Scientist: The target is a predicted acetyltransferase from Eubacteriales, possibly just one domain of it: MEEIILVFPKEELEVRAMEFKKEFLDCGERIINGSFKLDYVDDYAEWLKIIRNNLKKETVNPKWVVSTTFFAVRKSDNKIIGIVNLRHYLNDFYKNSGHIGYSVRPSERRKGYASEILRQILEYAREKGLTEVCVVCKKENEASRKTILKNGGILSRTFKDEGEEHEAFYINTKKH

The starting design is a 67-residue minibinder: SIVKEILEALEAEVKAFDEKLSENLPFGSKASDEGDDGSTEGRIILIKHELMSRIRTYRRLYEEEQQ

This is the structural model for those sequences.
Amino acid sequence: MEEIILVFPKEELEVRAMEFKKEFLDCGERIINGSFKLDYVDDYAEWLKIIRNNLKKETVNPKWVVSTTFFAVRKSDNKIIGIVNLRHYLNDFYKNSGHIGYSVRPSERRKGYASEILRQILEYAREKGLTEVCVVCKKENEASRKTILKNGGILSRTFKDEGEEHEAFYINTKKH
Amino acid sequence: SIVKEILEALEAEVKAFDEKLSENLPFGSKASDEGDDGSTEGRIILIKHELMSRIRTYRRLYEEEQQ
Repeated sequence: MEEIILVFPKEELEVRAMEFKKEFLDCGERIINGSFKLDYVDDYAEWLKIIRNNLKKETVNPKWVVSTTFFAVRKSDNKIIGIVNLRHYLNDFYKNSGHIGYSVRPSERRKGYASEILRQILEYAREKGLTEVCVVCKKENEASRKTILKNGGILSRTFKDEGEEHEAFYINTKKH
Repeated sequence: SIVKEILEALEAEVKAFDEKLSENLPFGSKASDEGDDGSTEGRIILIKHELMSRIRTYRRLYEEEQQ
């Protein structure tokens, strides 16, 4: 695993962001967890406006919560390896989503990047004053479960959503 | 022109789709080390992309009319 850093998306990343998004689509994956609608919105500038507005209570959609979205970028070649979203608090809309969503681009999976992304966003969460976070994955996603457990996740509850079983884990951010 | 009228109708449909469906669903919010095709969420994304593809087509036709 090569070194990655979390960077807030910028205008100059558009070409790389679209290539990142295209890789998911080319692999038949329409959902990019942690992207906060990068998978849904066609126009990159529109997406940037959304995630910038998410940073402040004054500008975020009232149904949503304040959240921060980062690309995970590999330092050696500036490639976007993944994406992560941290919700700063939960409301009824996000209670079954937890605080953190993330994805790793298909070609870079199973190299330790998911675990490193989770580790880094947990440090960011602690810096933001969150002492405990909830992370949700589908029960069938064994790789995600192992990543969460490796980062100190403790299973709290299970629930069914749209016919699929999910597991919610809590992680103490003070250990990171 | 008819092309412009169709384009405006499609743009209004996308706006309604965003407001009534997309903003009210927290899709793409989970931890995922593997692929996630999300049944309902995936269908919503497909429909949005089809609408945008049609919009791009009619924008191109309208631009050709202005030349």

How does it sit?

Colleague: Two helices flank a long loop. The helices gather around target Y40, while the loop forms backbone hydrogen bonds with target G34, Y102 and V136. All structures and outcomes here are computed predictions, not measurements.

Scientist: Are E to R at position 23, K to E at 30, S to E at 32 and I to V at 44 expected to increase the binder's affinity?

Colleague: No, a large decrease is expected. The original residues touch target W64, D161, Y102 and Y40, respectively, but the variant cannot be placed reliably. Reversing the charge beside target D161 may contribute, though no substitution is isolated.

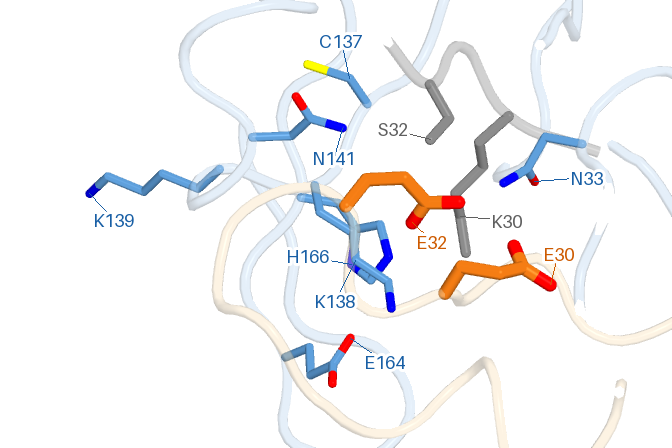
K to E at 30 and S to E at 32, overlaid on the earlier pose near target N33, K138 and H166, with old side chains gray, new ones orange and target residues blue. Throughout, dashed lines are the polar contacts of just the one model drawn; the text counts only contacts that most of the models share.

Scientist: Are L to I at position 25 and I to V at 45 harmful or helpful?

Colleague: Harmful, in the prediction. Position 25 only grazes the target either way. Binder I45 rests against target D39 and Y40, whereas the shorter valine keeps only Y40, so lost packing may be responsible.

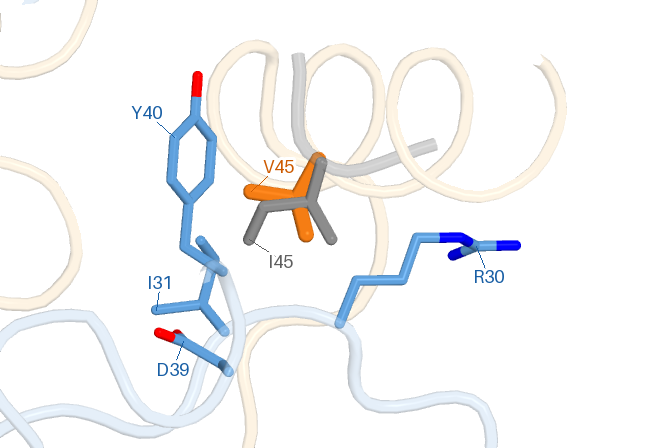
I to V at 45, with target R30, I31, D39 and Y40.

Scientist: Does the binder attach better after K to Y at position 30?

Colleague: No, it is predicted to attach less well. Tyrosine preserves the backbone bonds and packing against target V136 and H166. It loses lysine's salt bridge to target D161 and hydrogen bond to H166, which probably explains the cost.

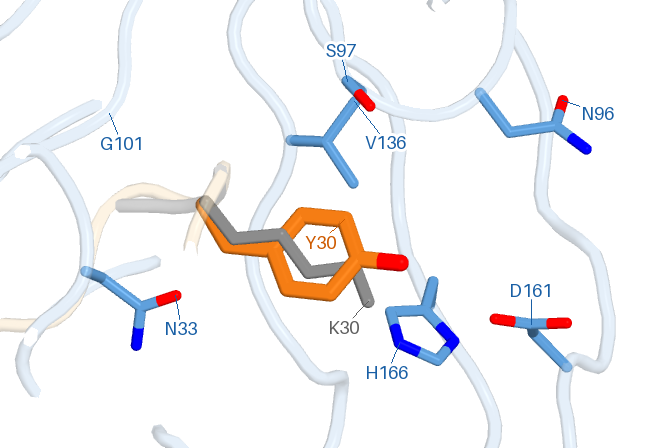
K to Y at 30, with target V136, D161 and H166.

Scientist: Does binding survive N to Q at position 24, S to M at 32, D to S at 33 and I to W at 45 intact?

Colleague: No, predicted binding weakens greatly, and no dependable pose emerges. Originally, binder S32 lies against target N33, and binder D33 hydrogen-bonds to target Y102, S144 and T147. Added bulk or lost polar bonds could be at fault.

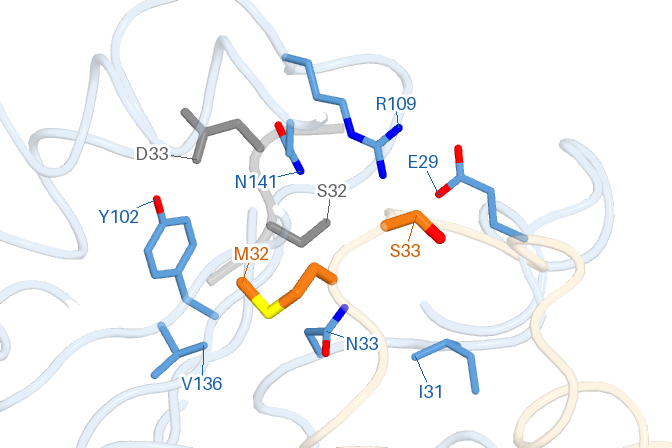
D to S at 33 and S to M at 32, overlaid on the earlier pose near target N33, Y102 and R109.

Scientist: Should affinity rise with S to F at position 22, K to Q at 30, D to N at 33 and K to R at 48?

Colleague: No, a decrease is expected. Binder F22 loses serine's hydrogen bonds to target K37, and binder Q30 gives up target D161 and H166. Binder N33 keeps most contacts and R48 gains a salt bridge to target D42, apparently without making up the difference.

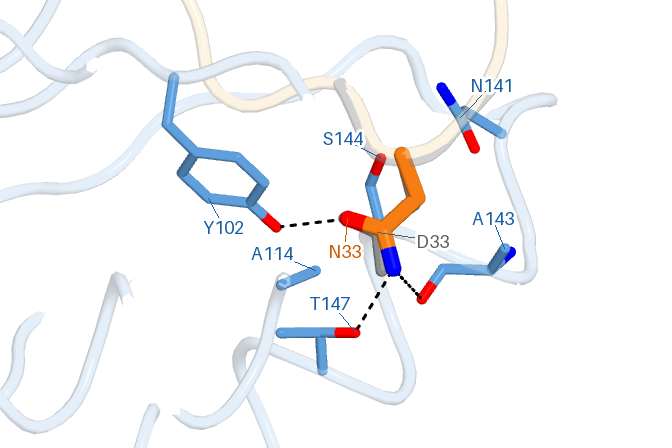
D to N at 33, with target Y102, A143, S144 and T147.

Scientist: Does L to V at position 21 help or harm the complex?

Colleague: It helps in the prediction, and this variant becomes the current lead. Leucine has no steady target contact, while valine settles against target Y40. Its compact, branched shape may fit that ring better, although loop contacts shift too.

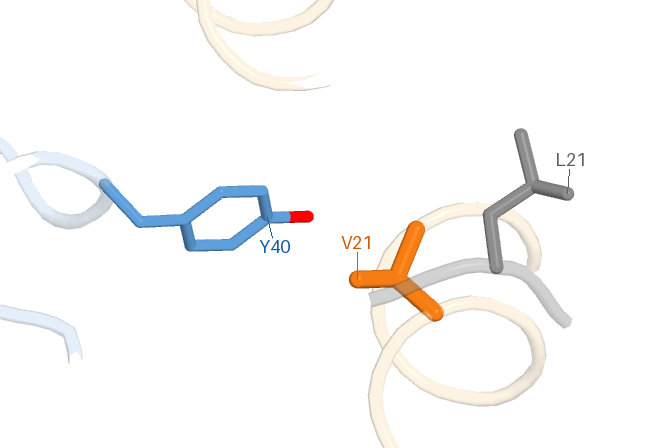
L to V at 21, with target Y40.

Scientist: Does the current lead attach better with D to Y at position 37?

Colleague: No, modelled attachment is about as before, so aspartate stays. Tyrosine gives up hydrogen bonds and a salt bridge to target R30, and lies against target G28 and E29. Contacts regained by binder S29 and K30 may compensate.

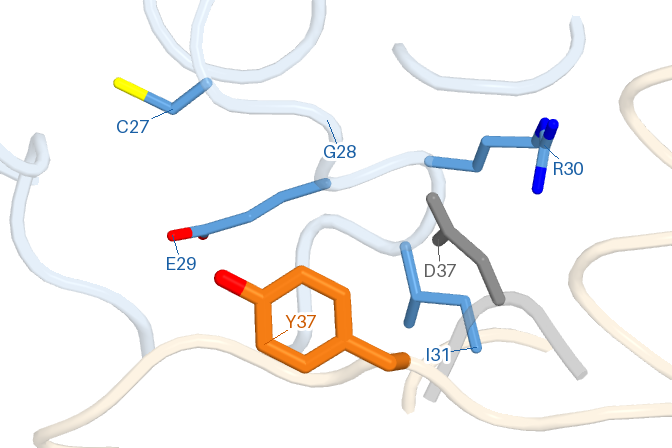
D to Y at 37, with target G28, E29 and R30.

Scientist: Does binding withstand E to V at position 23 and S to I at 29?

Colleague: No, it is predicted to weaken sharply. Valine loses glutamate's salt bridge to target K63. Isoleucine still touches target S97 but lacks the hydroxyl that bonds to it. Either loss could matter.

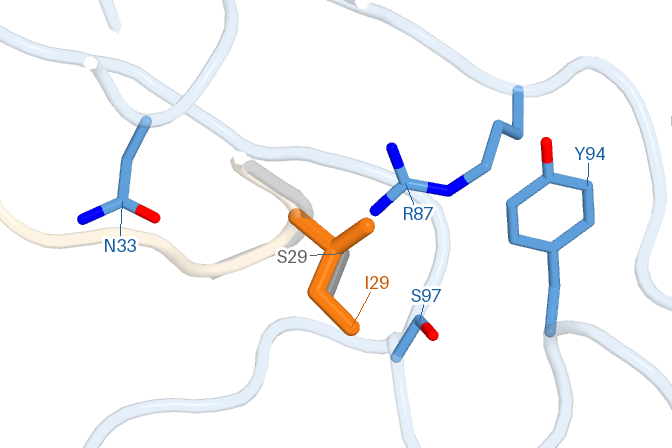
S to I at 29, with target N33, R87 and S97.

Scientist: Is higher affinity expected from A to P at position 31, G to H at 42, R to I at 43 and L to Y at 46?

Colleague: No, a large drop is expected. Binder A31 pairs with the backbone of target V136, and proline, which has no amide hydrogen, loses that bond. This is a plausible cause, since positions 42 and 46 still touch target R30, but the effects aren't separated.

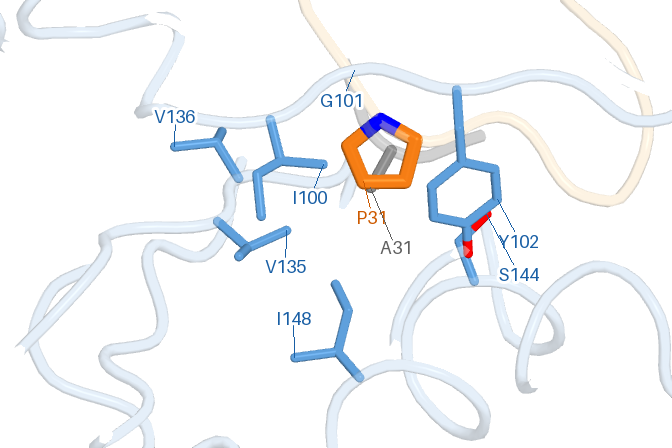
A to P at 31, with target Y102, V135 and V136.

Scientist: Are S to Q at position 29 and D to W at 33 helpful or harmful?

Colleague: Harmful, as modelled. Tryptophan spreads beyond target R109 onto Y102, A143 and their neighbours. However, position 29 again loses its hydrogen bond to target S97, and binder S32 loses its backbone pairing with target Y102. Those losses may outweigh the packing.

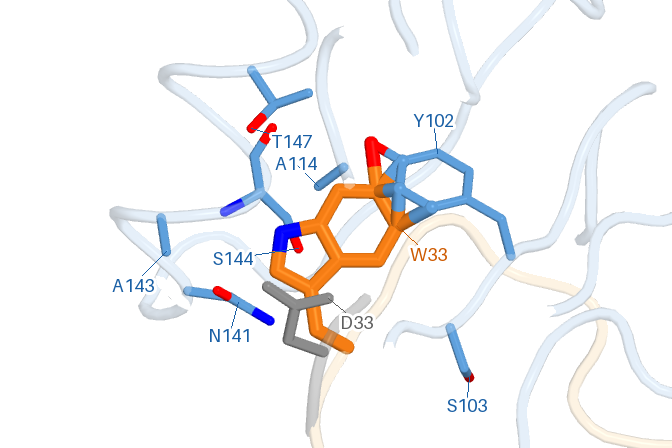
D to W at 33, with target Y102, A114, A143 and T147.

Scientist: Is attachment better after F to R at position 27?

Colleague: No, it is predicted to be poorer. Phenylalanine lies against target K37 and Y40, whereas arginine shifts to target F93 and S97. An aromatic ring seems better suited to the patch around target Y40.

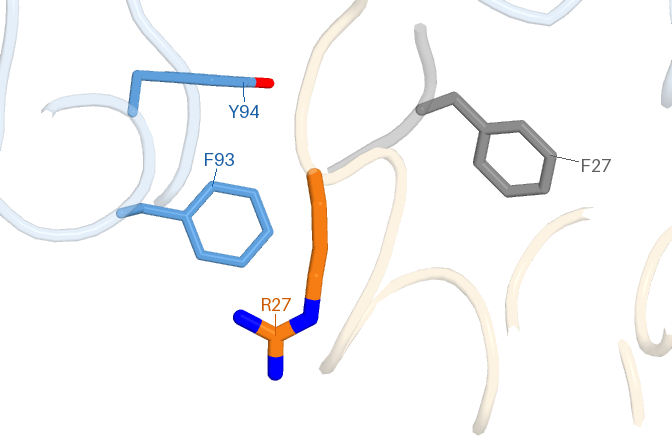
F to R at 27, with the old binder overlaid on the new pose near target F93 and Y94.

Scientist: Does binding stay intact with N to T at position 24 and K to R at 30?

Colleague: Yes, predicted binding is about the same, and the current lead stands. Position 24 only brushes target F93 either way. Arginine preserves the positive charge and the bonds to target D161 and H166, while new contacts with target N96 and F159 bring no evident gain.

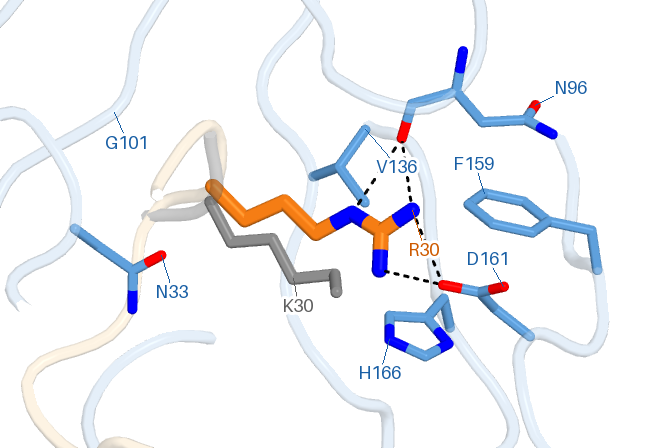
K to R at 30, with target N96, F159, D161 and H166.

Scientist: Should G to F at position 28 increase affinity?

Colleague: No, a large decrease is expected. Glycine's backbone bond with target G34 disappears, and phenylalanine hardly engages target N33 and S97. The loop probably needs glycine's small size or backbone freedom here.

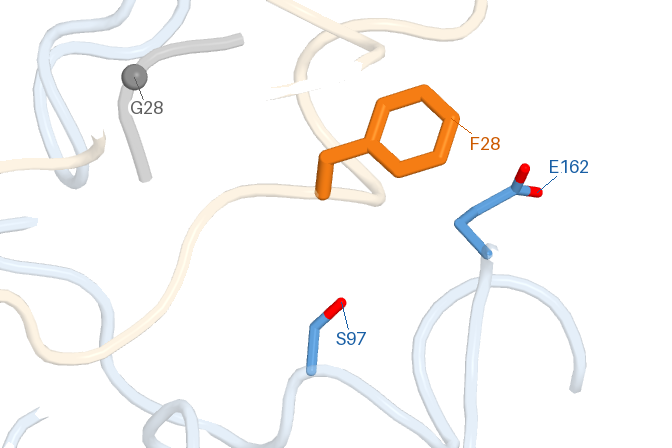
G to F at 28, with the old binder overlaid on the new pose near target S97 and E162.

Scientist: Do V to R at position 21, S to E at 32, D to G at 36 and R to L at 56 harm or help?

Colleague: They are predicted to do great harm. In the current lead, these positions provide packing against target Y40, backbone pairing with Y102, and salt bridges to target K138 and D42. The variant's placement is too uncertain to say which loss matters.

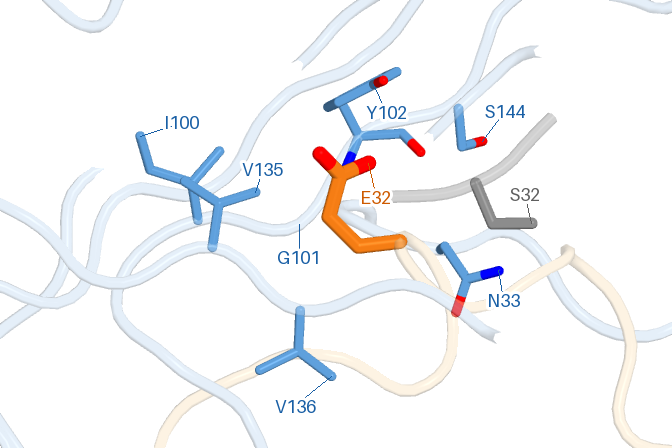
S to E at 32, overlaid on the earlier pose near target N33, Y102 and V136.

Scientist: Does the binder attach better with S to G at position 32 and D to N at 37?

Colleague: Yes, better attachment is predicted, and both join V21 in the current lead. Glycine keeps the pairing with target Y102 and trades a bond to target N141 for a backbone bond to target N33. Asparagine loses the salt bridge to target R30 but still hydrogen-bonds there, and reaches the backbone of target G28. Neither can be credited alone.

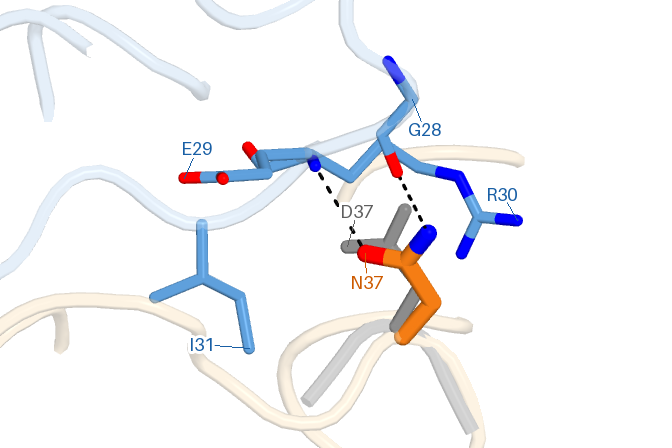
D to N at 37, with target G28, E29, R30 and I31.

Scientist: Does binding survive S to D at position 22, K to Y at 30, D to N at 33 and E to T at 34?

Colleague: Yes, predicted binding improves, and the current lead takes all four. Binder D22 replaces a hydrogen bond to target K37 with a salt bridge. Binder T34 engages target N33, K138 and N141, where glutamate made little contact. Binder Y30 loses the salt bridge to target D161, and binder N33 swaps one with target R109 for a hydrogen bond. Since tyrosine alone hurts the starting design, positions 22 and 34 may supply the gain.

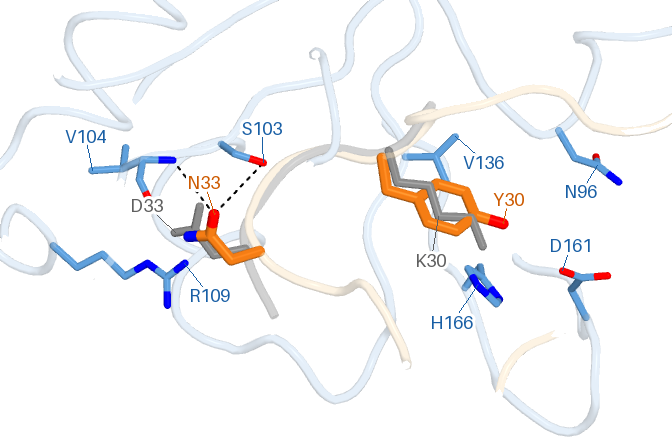
K to Y at 30 and D to N at 33, with target R109, V136, D161 and H166.

Scientist: Is S to D at position 39 expected to raise affinity?

Colleague: No, little change is expected, so serine stays. It only skims target I31 and E162, while aspartate forms a salt bridge to target K138. The contacts don't explain why that brings no benefit.

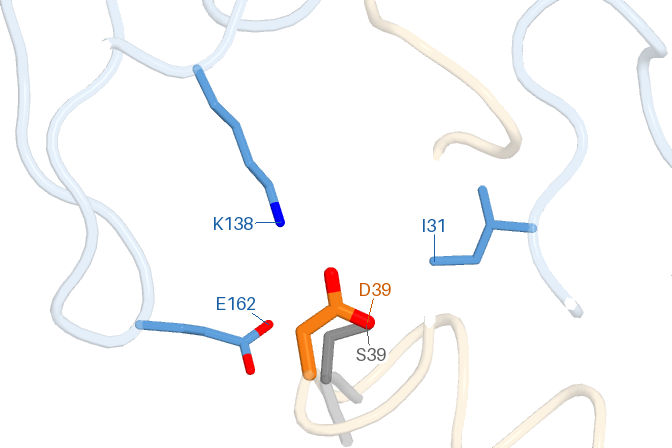
S to D at 39, with target I31, K138 and E162.

Scientist: Which design is best overall?

Colleague: The current lead, carrying V21, D22, Y30, G32, N33, T34 and N37. Its interface is confidently modelled, and it is predicted to bind far better than the start: SIVKEILEALEAEVKAFDEKVDENLPFGSYAGNTGDNGSTEGRIILIKHELMSRIRTYRRLYEEEQQ

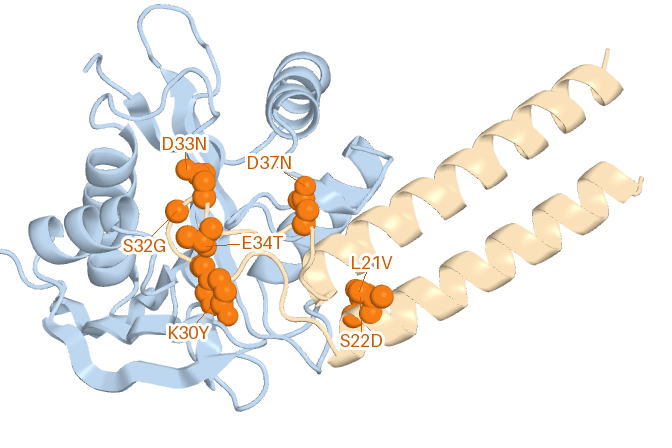
The final complex, with the target pale blue, the binder pale orange and side chains that differ from the start as orange spheres.

Scientist: What does this target want from a binder?

Colleague: The predictions favor a loop whose backbone pairs with target G34, Y102 and V136. That suggests glycine at binder position 28, serine at 29 to bond with target S97, and small residues at 31 and 32. Around target Y40, they favor nonpolar packing from binder V21, F27 and I45. Binder D22, N33, T34 and N37 supply polar contacts, though their support comes only from combined substitutions. Position 30 suits lysine or arginine, with tyrosine succeeding only alongside other changes.

The predictions argue against bulk at 28 and arginine at 27 and, less directly, against losing the hydroxyl at 29, proline at 31 and large residues at 32. An extra salt bridge does not by itself ensure better predicted binding.